Q: The target is the pEK499-p136 HEPN domain-containing protein from bacteria, and the binder is a 68-residue miniprotein.
Target sequence: MPDRTKLLVHLRRLSGLFENAFRNGPDGTLEGKFASEHPVFIHYGCAFYLAGCLAFLEGEDEAYSWNNPGTNSPDFDTFVDSYPAKPKDSYGSRGINKANMNVLAEVRNAVVHNDGDLAKNRNKQSMAMVVAANLPGVILSGSEITLEAPFLEFVRVAMLAVRNYHGEF
Starting binder: MEIEELFDLRELKKALSKVKNPRLKKTFKKFLKAIKEFRKEHGGKLFFSEEDFEDFKELIEFVLEYNS

Predicted structure:
């Protein structure tokens, strides 16, 4: 298992790398091109960033169970499933809650494994869940997802919220 | 200026060849294609340093292994 501290540093740097690649502002090093003109790159950049964040969180649940044998360890998805349904903090007002954390897993399943098509997800409620959540930067054309740059920030904030709730990182 | 030897994508292509899950492999192929096209259009400028690319590579390899 990779060093989880290093993995977190890589996730932080990857979000910074993609933000620079998605932006073409004064502090960017990519000359003259706005990332909005590269929708395929943005889509897959967001998809792999989401996959990395969820893999980290799912790995934390596994590592917790391994390091604490004999405790009442949570099930798979405990970091996400234990997150409050109606948090009263500033993360809650930004749309970070248990339901929307579960929606992120459905988005990952579609964009990583099913060519962005929610209808192909094993969970047949995936499309209804994504529609109801109306997450920033998740664009639907029928059952197919296109990810845009605001989604990257939503995922980064969601990851921070889950880490802060569990007192980890 | 001509492009100095840019970071070689061979290690990512090697990671791709190890992926057994055909759906994940298809998705990563599409990402690699998008990375190559972005680099062509921007003269190889996707990664700002060798360190940035190493961080990217290690994360990608982790994601591919975890979701295999």
């Amino acid at each position: 298992m990779p060093d989880r501290t290093k993995l977190l540093v890589h996730l932080r740097r990857l979000s910074g790398l993609f933000e620079n690649a998605f932006r073409n502002g004064p502090d960017g090093t990519l000359e003259g091109k706005f990332a909005s003109e590269h929708p395929v790159f943005i889509h897959y950049g967001c998809a792999f960033y989401l996959a990395g964040c969820l893999a980290f969180l799912e790995g934390e649940d596994e590592a917790y169970s391994w390091n604490n044998p004999g405790t009442n360890s949570p099930d798979f998805d405990t970091f996400v499933d234990s997150y409050p349904a109606k948090p009263k903090d500033s993360y809650g007002s930004r749309g970070i809650n248990k339901a929307n954390m579960n929606v992120l897993a459905e988005v990952r399943n579609a964009v990583v494994h099913n060519d962005g098509d929610l209808a192909k997800n094993r969970n047949k409620q995936s499309m209804a869940m994504v529609v109801a959540a109306n997450l920033p930067g998740v664009i639907l054309s029928g059952s197919e997802i296109t990810l845009e740059a605001p989604f990257l920030e939503f995922v980064r904030v969601a990851m921070l919220a889950v880490r802060n709730y569990h007192g980890e990182f | 200026m001509e492009i100095e030897e840019l970071f070689d994508l061979r290690e990512l292509k090697k990671a791709l060849s190890k992926v057994k899950n055909p759906r994940l492999k298809k998705t990563f192929k599409k990402f690699l294609k998008a990375i190559k096209e972005f680099r062509k259009e921007h003269g190889g400028k996707l990664f700002f340093s060798e360190e940035d690319f190493e961080d990217f590579k290690e994360l990608i390899e982790f994601v591919l292994e975890y979701n295999s």
What is the target, and what does its binding site look like?

A: HEPN domains are helical, and many belong to RNA-cutting enzymes. The site here is mostly helix surface. Its centre is greasy and aromatic, with target Phe41, Tyr44 and Phe48 beside Leu14, Leu17 and Phe18. Charged and polar residues surround it: His10, Arg13, Glu37, His38, Arg108 and Asp115. The binder meets it with its second and third helices and the loop between them. All structures here are computed, and each reported effect rests on an interface score from a structure prediction model, not on a measurement.

Q: The first round makes two changes to the starting design, R23K in the second helix and F62L in the third. What happens?

A: The pair is predicted to be tolerated, with no real change in binding, so the baseline stays as it is. Binder Arg23 touches target His113 and hydrogen-bonds to its backbone and to Asn114; Lys23 keeps only the contact with His113. Binder Phe62 reaches target Pro2, Leu7 and Ala55, while Leu62 keeps just Leu7. Both replacements preserve the basic character, charge at one and grease at the other, which may be why the losses cost little.

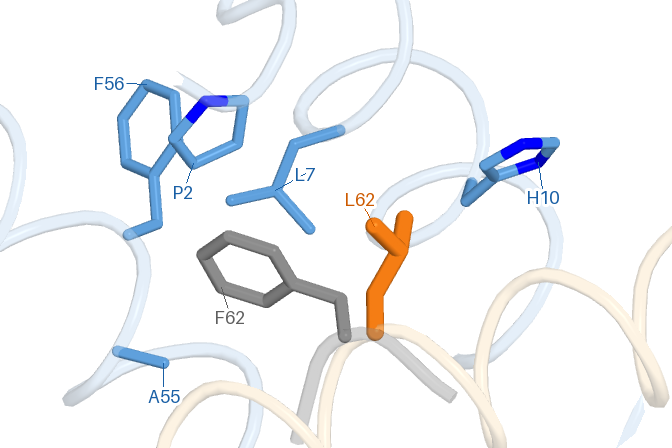
Close-up of F62L, with the old side chain gray, the new one orange and the target's Pro2, Leu7, His10, Ala55 and Phe56 blue. Each close-up shows one of several predicted models, with close polar atoms joined by dashes; the description keeps to bonds found in a majority of the models.

Q: Next come F31I and E41K, both in the second helix. Does the baseline move?

A: No, predicted affinity decreases sharply. Binder Phe31 sits among target Phe41, Tyr44, Gly45 and Phe48, and Ile31 holds on to Tyr44 alone. Lys41 gains a salt bridge with target Glu37, where Glu41 had touched His38, but the whole pose shifts. Losing the aromatic ring at 31 is a plausible cause, though the round cannot separate the two changes.

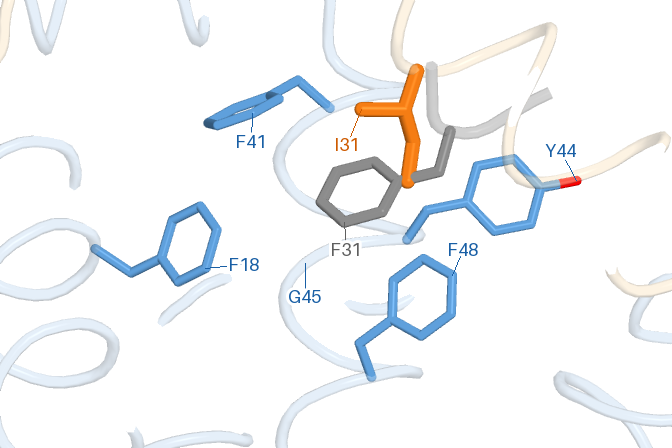
Close-up of F31I with the target's Phe18, Phe41, Tyr44, Gly45 and Phe48.

Q: The third round returns to F62L, now with K30W in the second helix. How does that combination do?

A: It is predicted to bind far worse, and the baseline holds. The model cannot place this variant reliably, so no new contacts can be read. In the baseline, binder Lys30 touches target Tyr44 and forms a salt bridge with Asp115, and tryptophan has no charge to replace that bridge. F62L is tolerated alongside R23K, so suspicion falls on K30W.

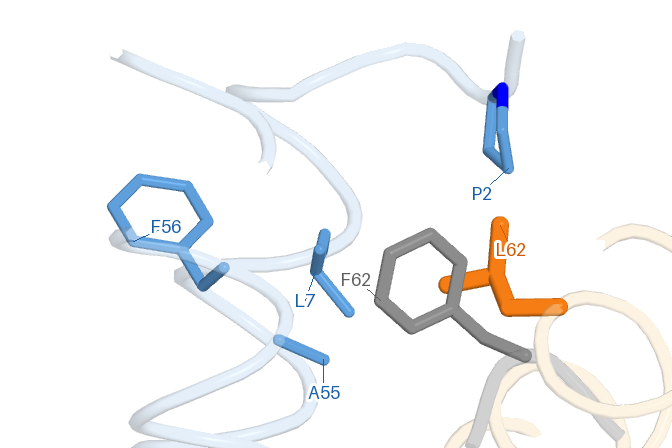
Close-up of F62L, the variant laid onto the earlier design's pose, with the target's Pro2, Leu7, Ala55 and Phe56.

Q: What about F28P with K30Q, two nearby positions in the second helix?

A: This pair is predicted to be severely damaging, so neither change is kept. Again there is no trustworthy pose to inspect. Binder Phe28 normally touches target Phe48, and Lys30 bridges to Asp115. Proline tends to break helices and glutamine carries no charge, so either change could contribute.

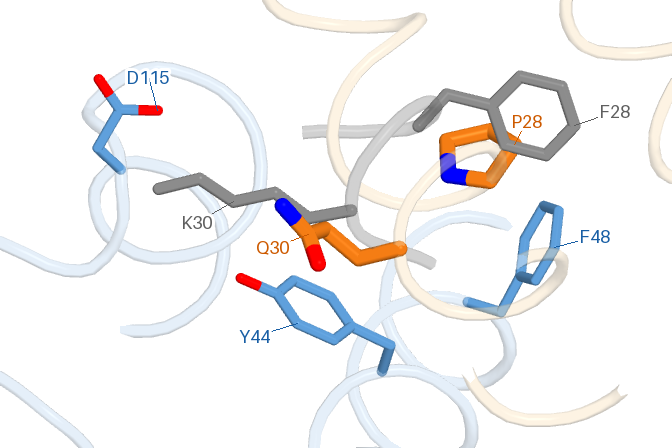
Close-up of K30Q and F28P with the target's Tyr44, Phe48 and Asp115.

Q: The following round enlarges one second-helix residue and neutralizes another: A34F and E41Q. Is there room for them?

A: Apparently not, since the pair is predicted to diminish binding greatly. The baseline is unchanged. Phe34 still meets target Val40 and Phe41, just as Ala34 does, but Gln41 has no lasting contact where Glu41 touched His38. The pose shifts, binder Ile35 loses Phe41, and binder Phe38 and His42 both lose His38. The larger side chain at 34 may push the helix away, though E41Q is not ruled out.

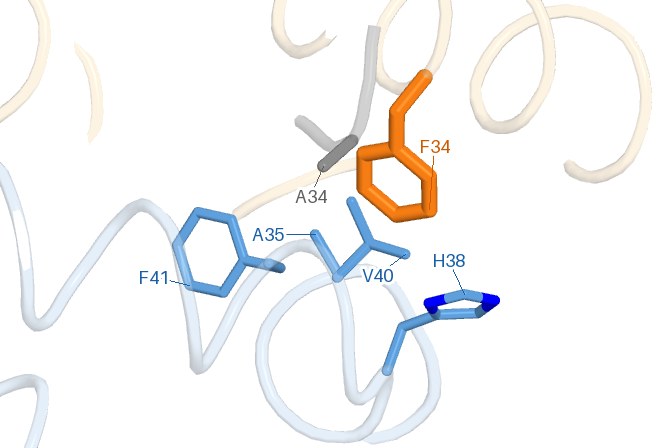
Close-up of A34F with the target's Ala35, His38, Val40 and Phe41.

Q: Now R23E and T27F, again in the second helix. One reverses a charge and the other adds bulk. What is the result?

A: Predicted affinity decreases by a large margin, and the baseline remains the starting design. Glu23 still touches target His113 but loses both hydrogen bonds that Arg23 makes. Phe27 keeps Tyr44, Phe48 and Val112 and adds Ala47, yet gives up Thr27's hydrogen bond to the backbone of Val112. Binder Phe31 also loses Phe41. More contact at 27 does not help here, perhaps because the bulky ring disturbs its neighbours.

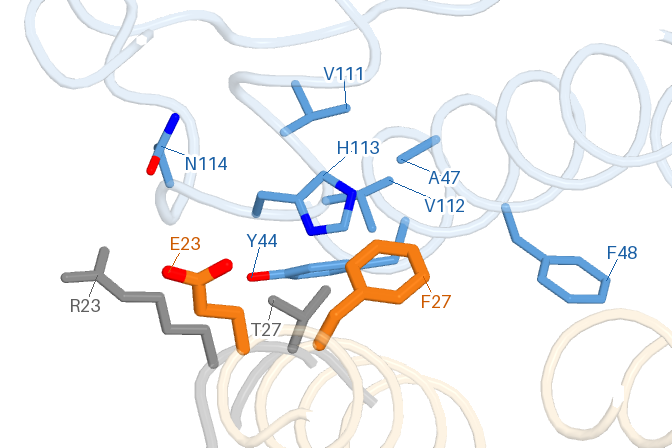
Close-up of T27F and R23E with the target's Tyr44, Ala47, Phe48, Val111, Val112, His113 and Asn114.

Q: The next pair is F38Y in the second helix and Y66K near the end of the third. Where does it land?

A: This round is predicted to boost binding, so both changes are carried forward into a new baseline. Binder Phe38 touches target His38 and Phe41; Tyr38 keeps His38 and meets Pro26 and Phe34 instead of Phe41. Lys66 keeps Ala55 but loses Tyr66's contact and hydrogen bond with Glu58. Elsewhere, binder Glu58 gains a salt bridge with target Lys6. Tyrosine is both aromatic and polar, which may suit this mixed patch, but the gain belongs to the pair.

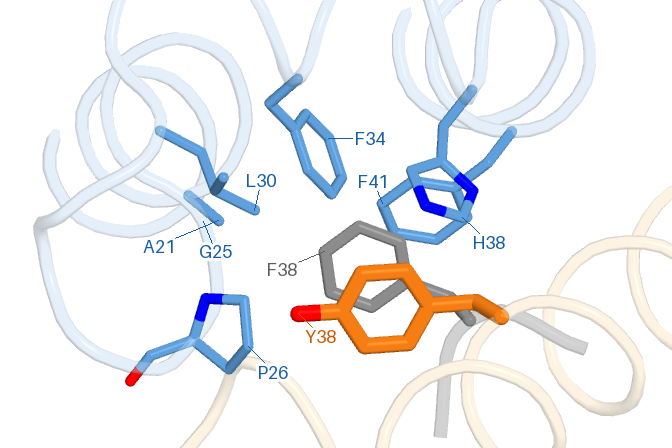
Close-up of F38Y with the target's Ala21, Gly25, Pro26, Leu30, Phe34, His38 and Phe41.

Q: From that new baseline, the next round tries L59V and N67Y, both in the third helix. Do they add anything?

A: Nothing measurable in the prediction: the pair is tolerated, and the baseline stays put. Val59 keeps Leu59's contacts with target Leu11 and Leu14 and adds His10. Tyr67 reaches Ala55, Arg108 and His113 and hydrogen-bonds to Arg108, where Asn67 made only marginal contact. Against that, binder Lys26 loses its contact with Asp115, and binder Glu58 loses its bridge to Lys6. These gains and losses may roughly cancel.

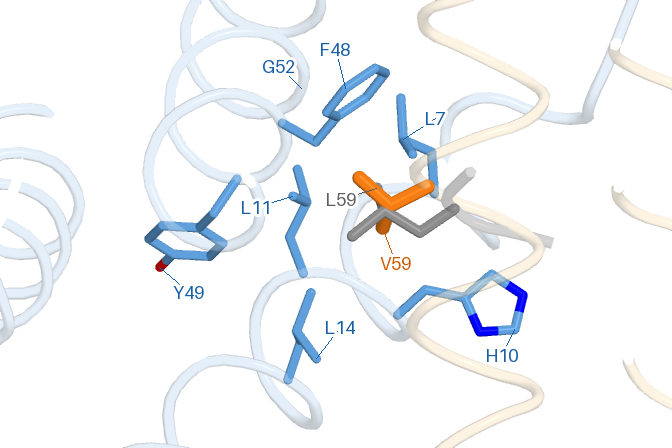
Close-up of L59V with the target's Leu7, His10, Leu11, Leu14, Phe48, Tyr49 and Gly52.

Q: What if two aromatic residues become asparagine, Y38N in the second helix and F62N in the third?

A: Binding is predicted to be much worse, and the baseline keeps both aromatics. The variant has no dependable pose. Binder Tyr38 touches target Pro26, Phe34 and His38, while Phe62 touches Leu7, Ala55 and Phe56. Small, polar asparagine is a poor substitute for a ring against such greasy neighbours, which probably matters at one or both sites.

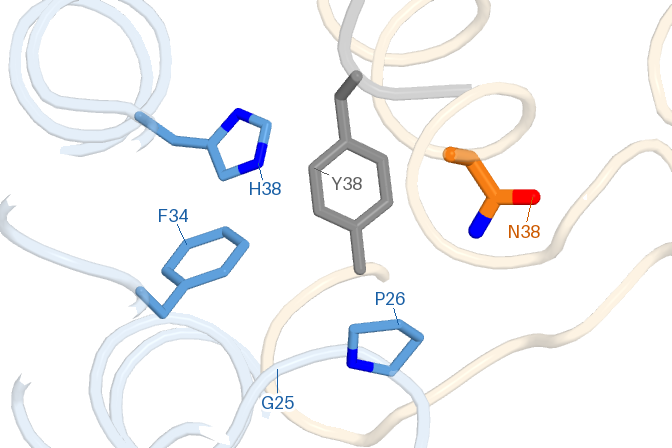
Close-up of Y38N, the variant laid onto the earlier design's pose, with the target's Gly25, Pro26, Phe34 and His38.

Q: Position 31 comes up again with F31H, paired with R23L. Does histidine's ring suffice?

A: The prediction says no: the pair is strongly damaging and is dropped. No reliable placement emerges. Phe31 touches target Phe41, Tyr44, Gly45 and Phe48, and Arg23 hydrogen-bonds to Asn114. Histidine is aromatic but more polar than phenylalanine, and leucine cannot make that hydrogen bond, so both changes remain suspects.

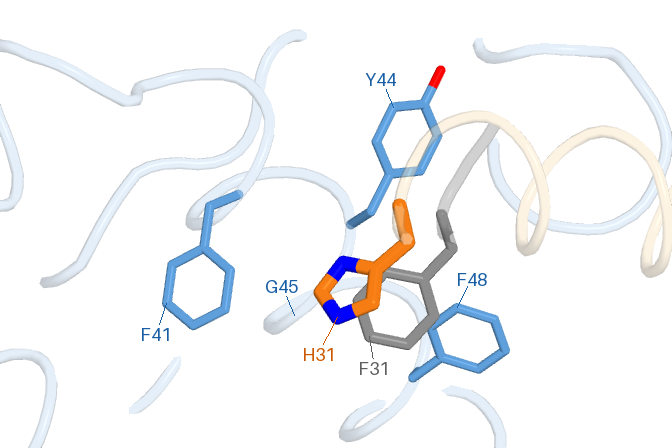
Close-up of F31H with the target's Phe41, Tyr44, Gly45 and Phe48.

Q: Then H42Q, at the end of the second helix, and E51R, at the start of the third. How sensitive are these spots?

A: Not very, on this evidence: the pair is tolerated and predicted affinity stays level. The baseline does not change. His42 touches target Pro26 and His38, and Gln42 makes only fleeting contact there. Arg51 touches target Arg13 despite the like charges, where Glu51 was only marginally in reach. Since Glu51 contributes little contact in this baseline, reversing its charge may have little to spoil.

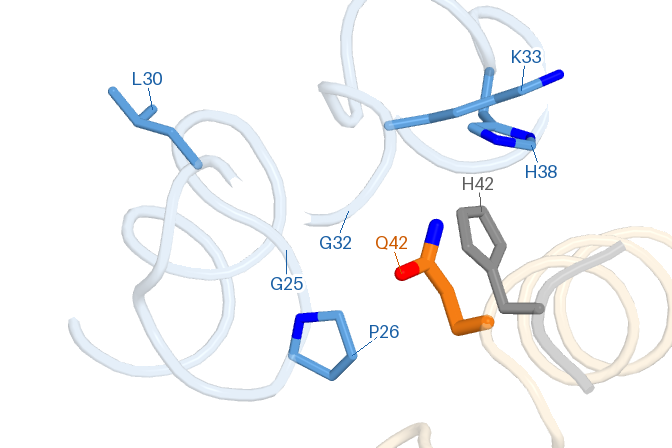
Close-up of H42Q with the target's Gly25, Pro26, Leu30, Gly32, Lys33 and His38.

Q: Two second-helix residues turn purely greasy in the next round, R23I and Y38L. Is that an improvement?

A: No, the pair is predicted to bind worse, so Arg23 and Tyr38 stay. Ile23 still touches target His113 but loses the hydrogen bond to Asn114. Leu38 keeps Phe34 and His38 and trades Pro26 for Phe41. Both new side chains lack hydrogen-bonding groups, a possible handicap at these partly polar spots.

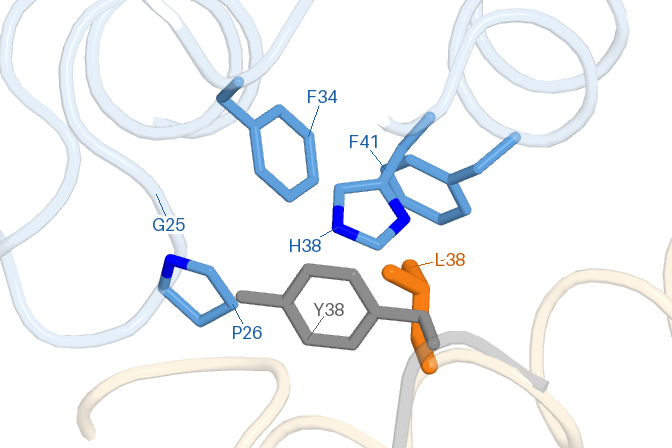
Close-up of Y38L with the target's Gly25, Pro26, Phe34, His38 and Phe41.

Q: Next, L46F in the loop and L64Y in the third helix, two swaps to larger rings. What do they do?

A: They are predicted to be highly damaging together, and the baseline is retained. There is no confident structure of the variant. Leu46 only grazes target Pro26, and Leu64 only grazes Phe48, so the contacts do not explain so large a drop.

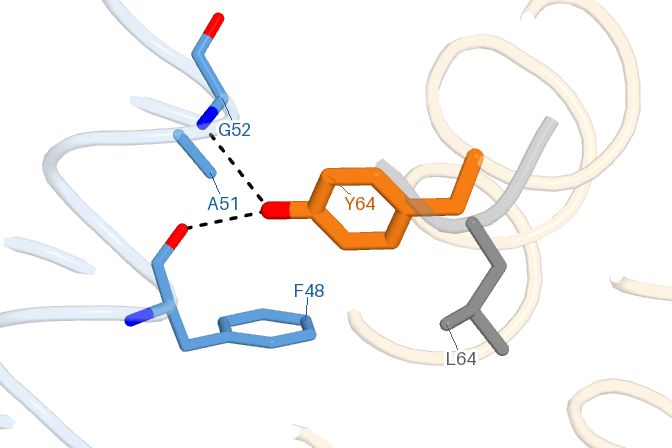
Close-up of L64Y with the target's Phe48, Ala51 and Gly52.

Q: The next round puts polar side chains in the second helix, L24N and Y38R. Can the site use them?

A: Predicted affinity decreases, and neither is adopted. Asn24 gains a hydrogen bond to target His113, where Leu24 was barely in contact. Arg38 touches His38 and Phe41 but loses Pro26 and Phe34. The pose also shifts, and binder Thr27 loses Phe48. A charged side chain at 38 may sit less comfortably beside aromatic residues than tyrosine does.

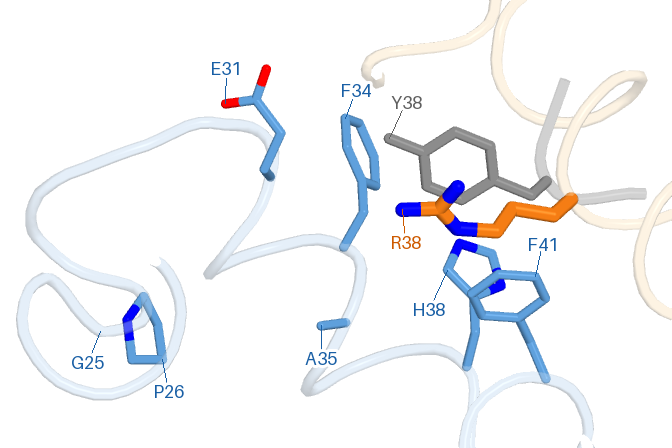
Close-up of Y38R with the target's Gly25, Pro26, Glu31, Phe34, Ala35, His38 and Phe41.

Q: N67Y returns, this time with F56I, also in the third helix. Does the new partner matter?

A: The pair is predicted to be advantageous, and both changes join the baseline. Ile56 keeps target Phe18 but loses Leu14. Tyr67 touches Ala51, Ala55 and Arg108, with hydrogen bonds to Arg108 and to the backbone of Ala51; Asn67 was only at the edge of contact. Tyrosine's size and hydroxyl plausibly help, but N67Y gave no gain beside L59V, so the credit stays shared.

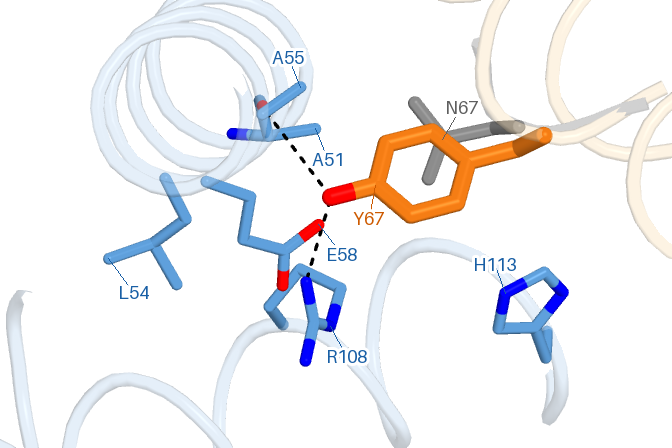
Close-up of N67Y with the target's Ala51, Leu54, Ala55, Glu58, Arg108 and His113.

Q: On this updated baseline, R23K reappears with F47V in the loop. What follows?

A: The combination is predicted to diminish binding, so the baseline stands. Phe47 is surrounded by target Ala21, Gly25, Pro26, Leu30, Lys33 and Phe34, and Val47 keeps no stable contact with any of them. Lys23 again holds His113 but not the hydrogen bond to Asn114. Valine is probably too small to fill the space, and R23K's earlier tolerance points the same way.

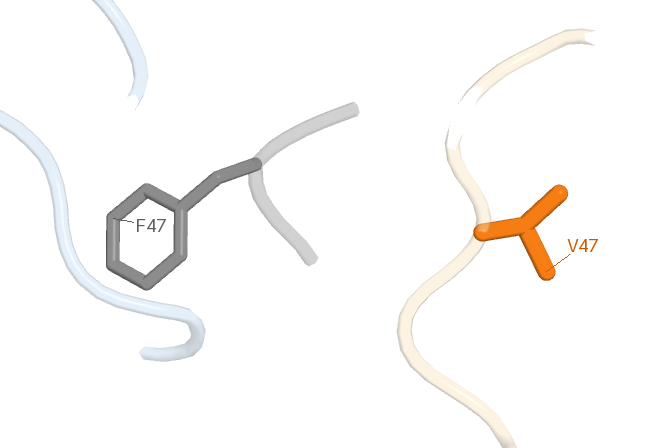
Close-up of F47V, with the old binder laid onto the new pose and no target residue close enough to be drawn.

Q: T27F gets a second hearing, paired with E58K in the third helix. Does it fare differently?

A: It is still predicted to bind worse, and both changes are left out. Phe27 again adds target Ala47 but loses the hydrogen bond to Val112's backbone, and binder Phe31 loses Phe41 and Gly45. Lys58 touches His10, as Glu58 does. Crowding by Phe27 would fit both rounds, though E58K may contribute.

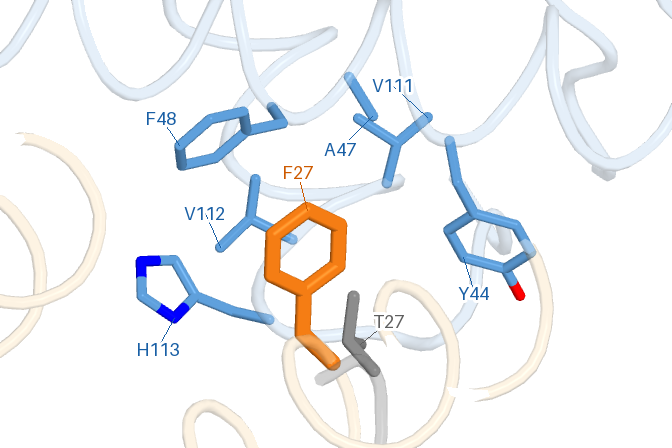
Close-up of T27F with the target's Tyr44, Ala47, Phe48, Val111, Val112 and His113.

Q: What about Y38E in the second helix with Y67F in the third?

A: That pair is predicted to be very damaging, so both tyrosines remain. Glu38 keeps target Phe34 and His38, hydrogen-bonding to the latter, but loses Phe41. Phe67 touches Arg108 and His113 while losing Ala51, Ala55 and both hydrogen bonds. Phenylalanine has no hydroxyl to make them, which is a likely part of the cost.

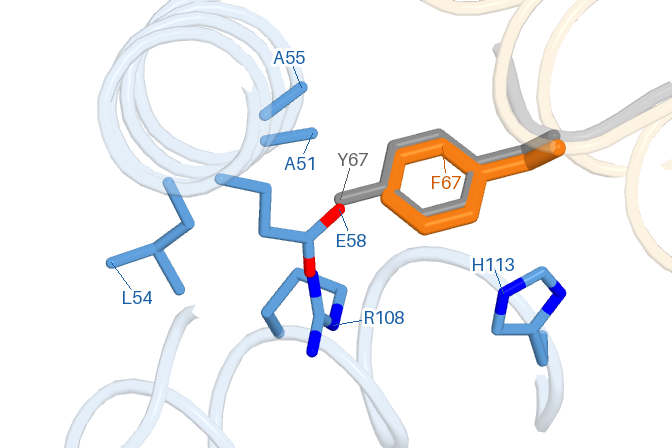
Close-up of Y67F with the target's Ala51, Leu54, Ala55, Glu58, Arg108 and His113.

Q: And E41A in the second helix with F62Y in the third?

A: The pair is predicted to bind worse, leaving the baseline intact. Ala41 removes an acid lying near target Glu37, yet that brings no visible benefit. Tyr62 keeps Leu7 and Ala55 and gains Pro2, but loses Gly52 and Phe56. Binder Leu46 and Phe47 also lose Leu30. The added hydroxyl may suit this greasy pocket poorly.

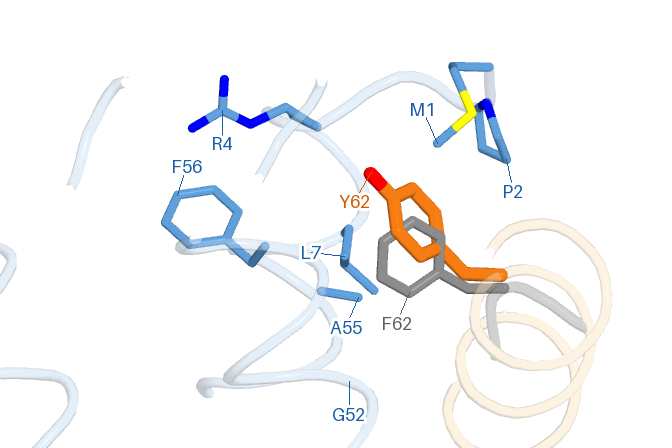
Close-up of F62Y with the target's Met1, Pro2, Arg4, Leu7, Gly52, Ala55 and Phe56.

Q: That was the last round. Which design is best overall?

A: The baseline carrying F38Y, Y66K, F56I and N67Y, which is predicted to bind better than the start.
Final binder: MEIEELFDLRELKKALSKVKNPRLKKTFKKFLKAIKEYRKEHGGKLFFSEEDFEDIKELIEFVLEKYS

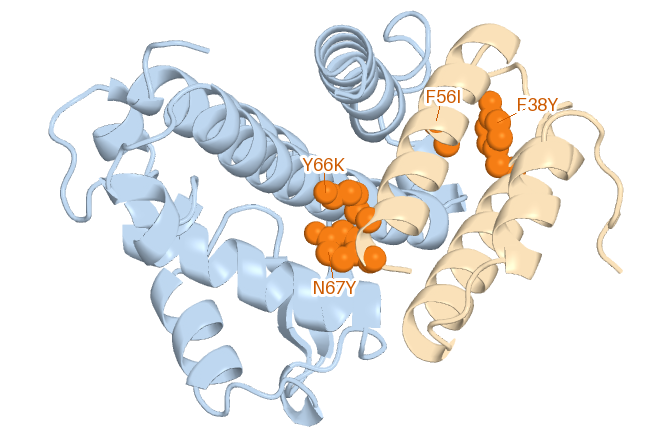
The whole final complex, target pale blue and binder pale orange, with the side chains that differ from the start as orange spheres.

Q: So what does this target want from a binder?

A: The predictions favor an aromatic core with polar anchors around it. Phe31 belongs against target Phe41, Tyr44 and Phe48; isoleucine and histidine both appear in heavily losing rounds. Phe47 fills the pocket around Pro26 and Phe34, and valine seems too small. At 62, phenylalanine looks safest: leucine is tolerated once, while asparagine and tyrosine appear in losing pairs.

Position 38 favors tyrosine, as asparagine, leucine, arginine and glutamate all sit in losing rounds. Tyr67 offers hydrogen bonds to Arg108 and Ala51, though its benefit depends on the company it keeps. Lys30 should keep its charge for Asp115, and Arg23 its hydrogen bond to Asn114, although lysine at 23 is tolerated once. Glu41 is best left alone, even near Glu37.

Avoid bulk at Thr27 and probably at Ala34, and avoid proline within the second helix. Positions 42, 51 and 59 look more forgiving, each on the strength of one round. Because every round pairs two changes, these are leanings, not isolated effects.